The target is a DUF3828 domain-containing protein from Asticcacaulis, possibly just one domain of it. The site is built mostly from loops, where many acidic side chains lie among aromatic and aliphatic ones.

Target sequence: MALSATAAYAAPKTPEAMIRAFYASYLSIKNETMEFPKPEISLKDLFVPDLYKLYQKGEEERDGDLPLLDWDVFANGQDVLMTEFSLSTEVIDATHQVVTARFKNFDTPMTVHYDFVLTGGKWRVTDVRYPGDEDAPEGFSLRGYLTQPPER

The starting design is a 94-residue minibinder that meets the site with two helices: RRSRGGRLTRRERERDRARDRRSLEKLLRGARHFRRQARQSANYLRNKVRRGDSSPAEILRTFLFLLGLFLRPALELLGNTIRFVRQVRRNASR

The two are predicted to dock like this:
Amino acid sequence: MALSATAAYAAPKTPEAMIRAFYASYLSIKNETMEFPKPEISLKDLFVPDLYKLYQKGEEERDGDLPLLDWDVFANGQDVLMTEFSLSTEVIDATHQVVTARFKNFDTPMTVHYDFVLTGGKWRVTDVRYPGDEDAPEGFSLRGYLTQPPER
Amino acid sequence: RRSRGGRLTRRERERDRARDRRSLEKLLRGARHFRRQARQSANYLRNKVRRGDSSPAEILRTFLFLLGLFLRPALELLGNTIRFVRQVRRNASR
Repeated sequence: MALSATAAYAAPKTPEAMIRAFYASYLSIKNETMEFPKPEISLKDLFVPDLYKLYQKGEEERDGDLPLLDWDVFANGQDVLMTEFSLSTEVIDATHQVVTARFKNFDTPMTVHYDFVLTGGKWRVTDVRYPGDEDAPEGFSLRGYLTQPPER
Repeated sequence: RRSRGGRLTRRERERDRARDRRSLEKLLRGARHFRRQARQSANYLRNKVRRGDSSPAEILRTFLFLLGLFLRPALELLGNTIRFVRQVRRNASR
């Protein structure tokens, strides 16, 4: 395939390309194993700074308690075995897109929405969402989850 | 160090209640994740059996694999439940 003529200008990767690269290590887990994915793109580079800061706090243990983020948000599960992976992109406007990852994790259908914004010439994720289901009819928002009070 | 005996102050009681609420929230969150993992594992194994392209040995290996994934969350849930029960009993006895 032809390389971009804007390579000298270092055009940003598209949101879909970024998400495809992020999931590459997830998709490399082909068998029933105890392996964990190791994404090449760090979350510091993928998330907008305030979401990354919230995410880091969500991963911290609290007085020996489990962290707020005690599952793999990107697989929406405790462990990873992905099949039937596909991406689609909805362009909202010049600075906003949504990339949707659809896959099965251990044969369970999953849908993950990545809300992208273009800031400072770079696409970054501002939220990660799941559609509603039986357990959470209103759906899930990572930003909403990480900003709620610790005790409710 | 040693229990002081006698009744708790209001501030100490409020601290104990806050700790118990936090522990309960952790336990309930763990229970939700445990339920999701159990449902996922059951569905995956059921689908593998229904496809009919796996030998009994492969089904057993899959079951043992799923059990291994399941073991740590199950032990964490059990440990959190025991700590919660002990914490509540300890607070009630003070």

All structures and effects on binding described here are computed, not measured. Each trial modifies the parent, meaning the best design so far, and is compared with it.

The first trial, E25Q, ranks about level with the parent. Glu25, on the binder's first helix, lies against the target's Glu151, whereas glutamine finds no lasting partner. That contact appears dispensable, and the substitution is not kept.

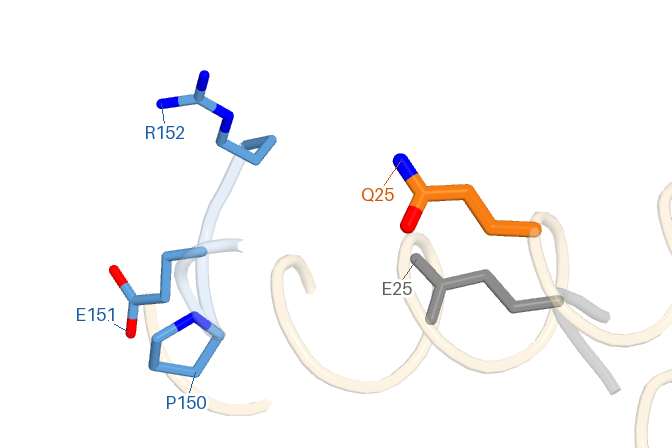
E25Q near the target's Pro150, Glu151 and Arg152, with the old side chain gray, the new one orange and target residues blue. In every panel, a dashed line is a polar contact in that particular model; the text goes by what most predictions agree on, which may be fewer bonds.

Q40K with G68P ranks far worse. In the parent, Gln40 rests on the target's Phe106 and Gly68 grazes its Met34; the variant cannot be placed reliably. Proline may disrupt the second helix, but its effect cannot be separated from the lysine's.

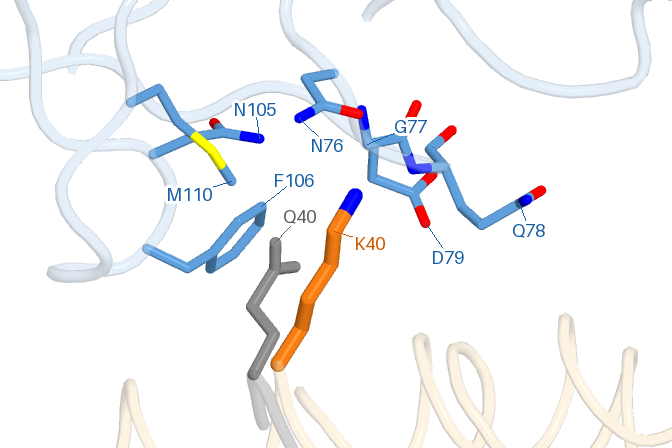
Q40K, laid onto the parent's pose, near the target's Asn105, Phe106 and Met110.

Combining H33L and T62I gives a poorer predicted binder. Binder His33 hydrogen-bonds to the target's Asp70 and leans on its Trp71, and leucine does neither. Isoleucine at 62 still touches target Glu32 but lacks threonine's hydrogen bond. Losing two polar partners for carboxylates plausibly outweighs the contacts gained elsewhere.

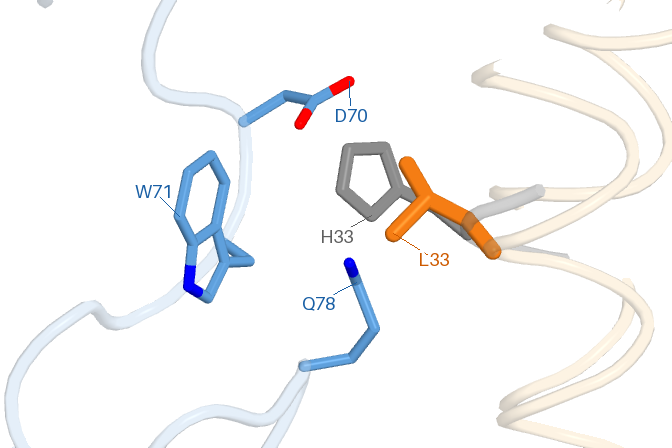
H33L beside the target's Asp70, Trp71 and Gln78.

Q37D leaves the ranking essentially unchanged, and the parent stays. Aspartate remains against the target's Gln78 but gives up glutamine's hydrogen bond to target Asp79, suggesting that this bond matters little here.

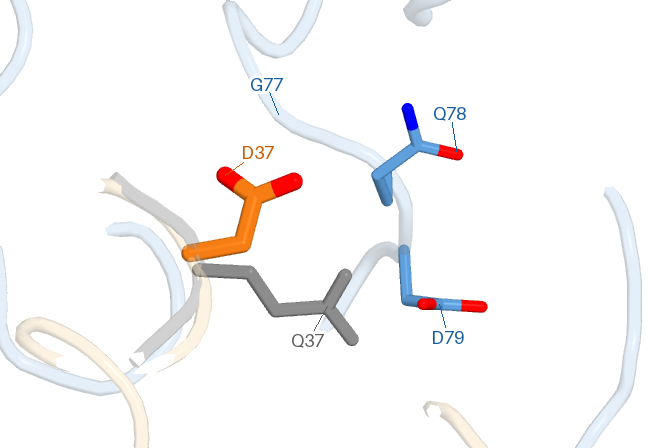
Q37D beside the target's Gly77, Gln78 and Asp79.

K26R with Q40M ranks far better and becomes the parent. Where glutamine touched only the target's Phe106, methionine also reaches its Asn105, Thr108 and Met110, a patch that should suit a flexible, nonpolar side chain. Arginine at 26 preserves lysine's salt bridge to target Asp65, while binder Arg36 and Gln37 gain hydrogen bonds to the target's backbone. The broader packing is an attractive explanation, though neither substitution is tested alone.

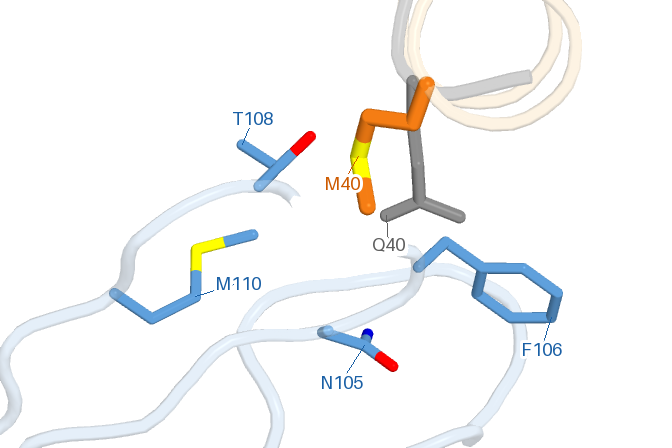
Q40M among the target's Asn105, Phe106, Thr108 and Met110.

Q37A is predicted to destabilize the complex severely. In this parent, Gln37 lies along the target's Gln78 and hydrogen-bonds to its backbone; with alanine, no dependable binding mode emerges. Since aspartate was tolerated earlier, the position may need more reach or polarity than a methyl group offers.

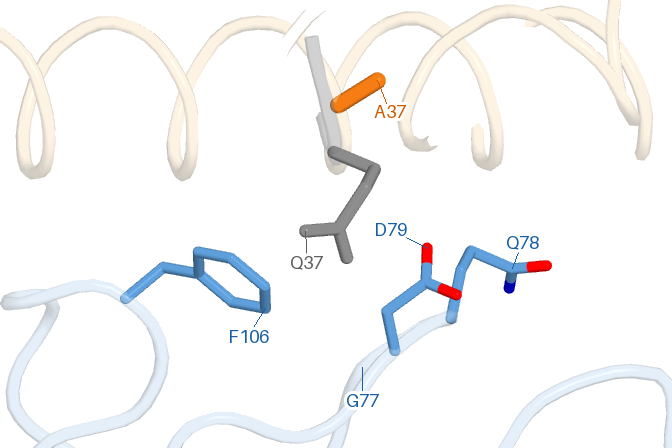
Q37A, laid onto the parent's pose, near the target's Gln78 and Asp79.

E25R together with M40Q ranks worse. Arginine removes binder Glu25's like-charge approach to target Glu151 but finds no steady partner. Restoring glutamine at 40 shrinks that contact to the target's Phe106 alone, which supports a role for methionine's packing without isolating it.

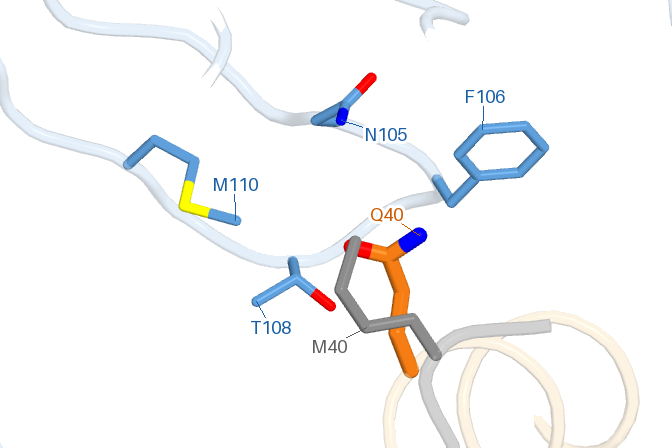
M40Q among the target's Asn105, Phe106, Thr108 and Met110.

E25P makes a far poorer predicted binder. Proline loses glutamate's proximity to target Glu151, the binder shifts, and its Arg29 lets go of the target's Pro67 and Asp70. Glutamine also lacked contacts here and was harmless, so distortion of the first helix is the likelier cause.

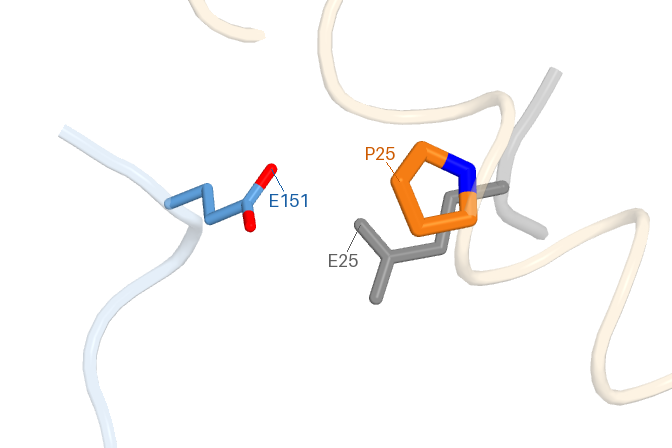
E25P near the target's Glu151.

R26E also ranks far worse. The parent's Arg26 forms a salt bridge with target Asp65, and the variant has no trustworthy docked position. Reversing the charge probably turns attraction to this acidic loop into repulsion.

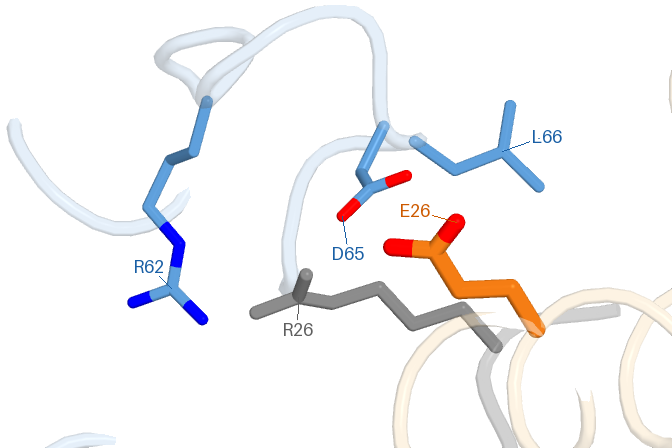
R26E, laid onto the parent's pose, near the target's Arg62, Asp65 and Leu66.

P73M is predicted to stabilize the complex and is carried forward. Pro73, in the binder's second helix, has no persistent target contact, whereas methionine reaches the target's Gln78. Binder Arg26 also trades its salt bridge for contacts with the target's Leu66 and Leu68, including a backbone hydrogen bond to the former. The gain could come from new packing, a more regular helix, or both.

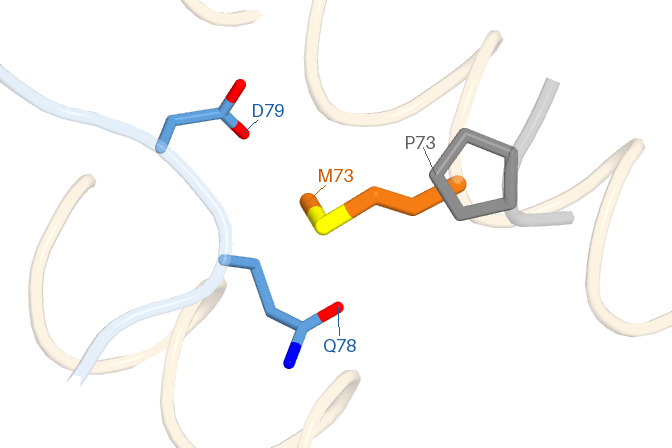
P73M beside the target's Gln78 and Asp79.

H33F with R39L ranks worse than this new parent. Phenylalanine keeps histidine's neighbors, the target's Asp70, Trp71 and Gln78, but cannot hydrogen-bond to the aspartate. Leucine at 39 loses arginine's glancing contact with target Asp135. Both replacements of binder His33 thus hint that its hydrogen bond is useful, although each comes with a second substitution.

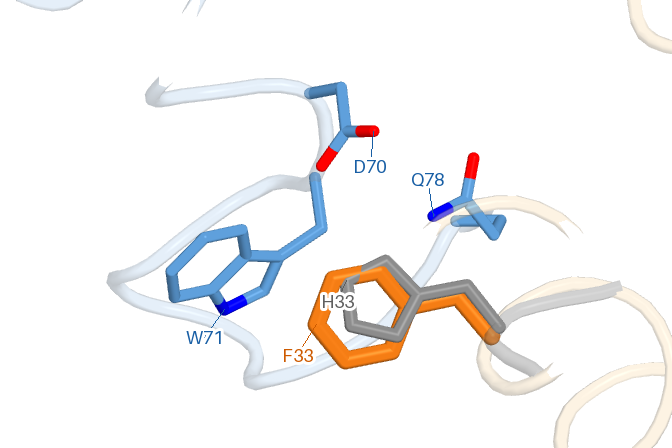
H33F beside the target's Asp70, Trp71 and Gln78.

Pairing R22G with F65D is predicted to destabilize the complex. Glycine removes binder Arg22's salt bridge to target Asp65. On the second helix, binder Phe65 covers the target's Glu32, Thr33, Met34 and Phe106, while its replacement meets only the similarly charged Glu32. Either loss could account for the result.

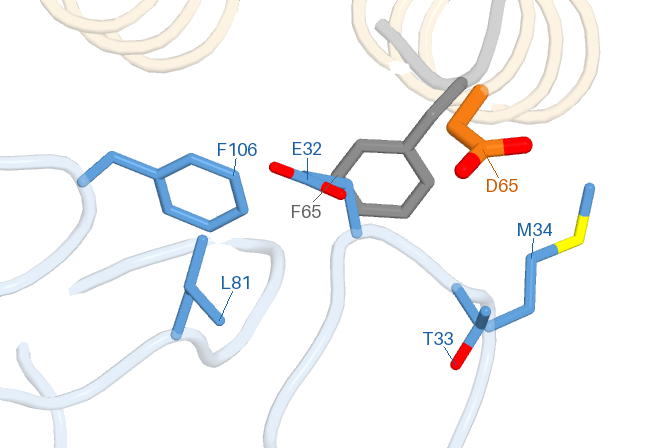
F65D near the target's Glu32, Thr33, Met34 and Phe106.

Q37L plus L69K yields a poorer predicted binder. Leucine at 37 only brushes the target's Gln78 and loses glutamine's bonds to the target backbone. Lysine at 69 gains a salt bridge to target Asp79 but gives up leucine's contact with target Phe106. The new charge pair apparently cannot make up for these losses.

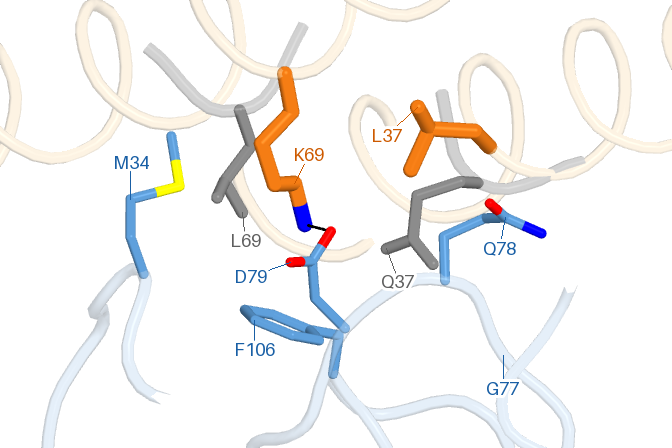
L69K and Q37L near the target's Met34, Gln78, Asp79 and Phe106.

R83Q makes no appreciable difference to the ranking and is not kept. A salt bridge from the second helix to the target's Glu61 gives way to a hydrogen bond with its Gly64 backbone, perhaps an even exchange.

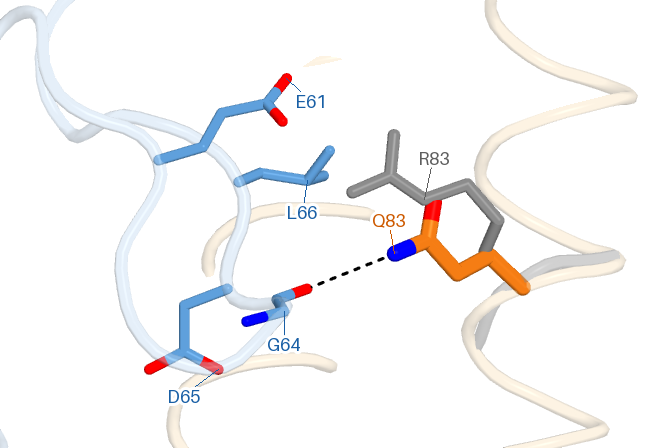
R83Q near the target's Glu61 and Gly64.

R22E with L69F ranks worse. Glutamate at 22 swaps arginine's salt bridge with target Asp65 for one with target Arg62. Phenylalanine at 69 retains the target's Met34 and Asp79 but, despite its size, misses the contact leucine made with target Phe106. Shape may matter more than bulk here, though the charge reversal could also contribute.

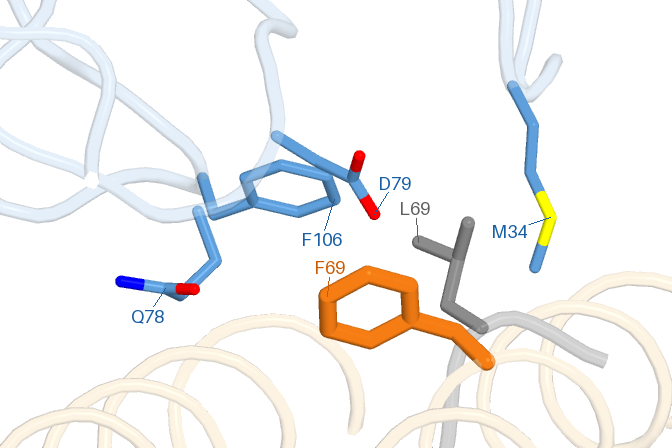
L69F near the target's Met34, Asp79 and Phe106.

L69M combined with R83P is a poorer predicted binder. Methionine keeps the target's Asp79 and Phe106 but loses its Met34. Proline at 83 touches target Gly64 in place of the salt bridge to target Glu61. Glutamine shed that bridge without penalty, so helix strain or a poorer fit at 69 seems more likely to be responsible.

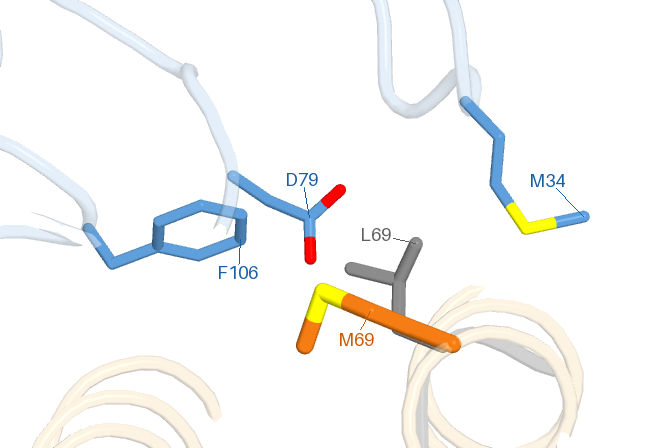
L69M among the target's Met34, Asp79 and Phe106.

R29P is predicted to destabilize the complex greatly. Binder Arg29 pairs with the target's Asp70, lies against its Leu68, and hydrogen-bonds to its Tyr145 and Pro67 backbone. Proline keeps none of this, and binder Arg26 loses its hold too. Lost contacts and a disturbed helix probably act together.

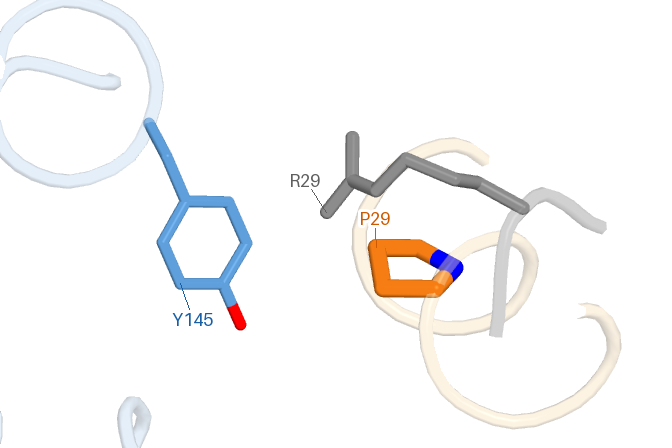
R29P, with the parent laid onto the new pose, near the target's Tyr145.

R26F with F65H ranks far worse. Phenylalanine at 26 still meets the target's Leu66 and Leu68 but lacks arginine's backbone hydrogen bond. Histidine at 65 gains a bond to target Asp79 while leaving the target's Met34 and Phe106. A polar anchor and a nonpolar contact patch go at once, so their shares are unknown.

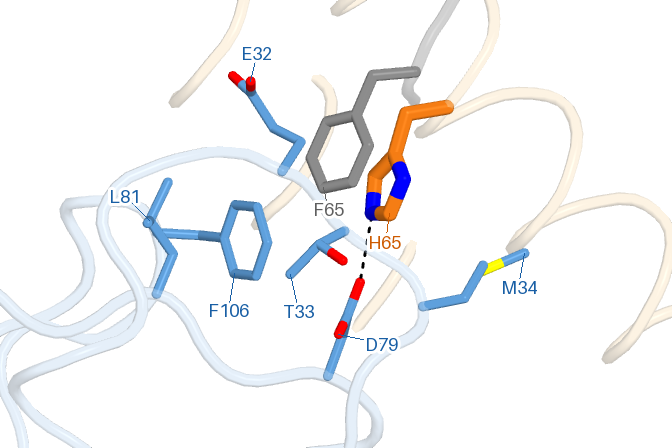
F65H near the target's Glu32, Met34, Asp79 and Phe106.

The best design carries K26R, Q40M and P73M, ranks far better than the start, and has a confidently predicted interface: RRSRGGRLTRRERERDRARDRRSLERLLRGARHFRRQARMSANYLRNKVRRGDSSPAEILRTFLFLLGLFLRMALELLGNTIRFVRQVRRNASR

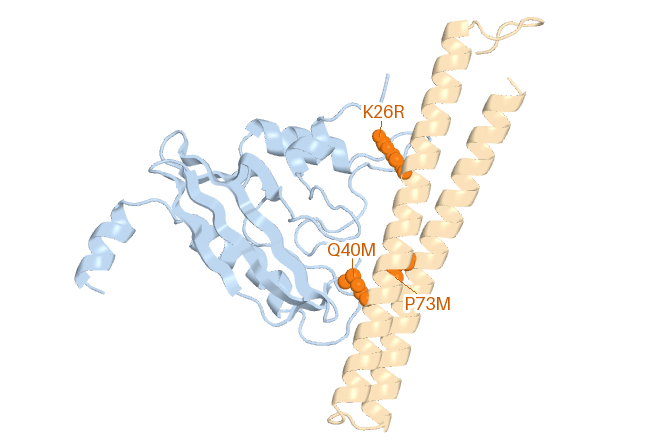
The final complex, with the target pale blue, the binder pale orange and side chains that differ from the start as orange spheres.

The predictions favor a binder that surrounds the target's Phe106 and Met34 with well-fitted nonpolar side chains: methionine at 40, phenylalanine at 65 and leucine at 69. They also favor methionine over proline at 73, against target Gln78. Along the acidic loops they favor cations and hydrogen-bonding groups, namely arginine at binder positions 22, 26 and 29, histidine at 33, and a polar residue such as glutamine at 37. The preferences at 22, 33, 40, 65 and 69 rest on paired substitutions and are less certain. Binder Tyr44, Lys48 and Arg51 also engage the target in the model but are never varied.

Binder positions 25 and 83 both accept glutamine with little predicted effect. The changes to avoid are new prolines in either helix, an acidic residue at 26, alanine at 37 and, more tentatively, trading hydrogen bonds for nonpolar bulk or putting polar residues at the positions that cover the target's Phe106.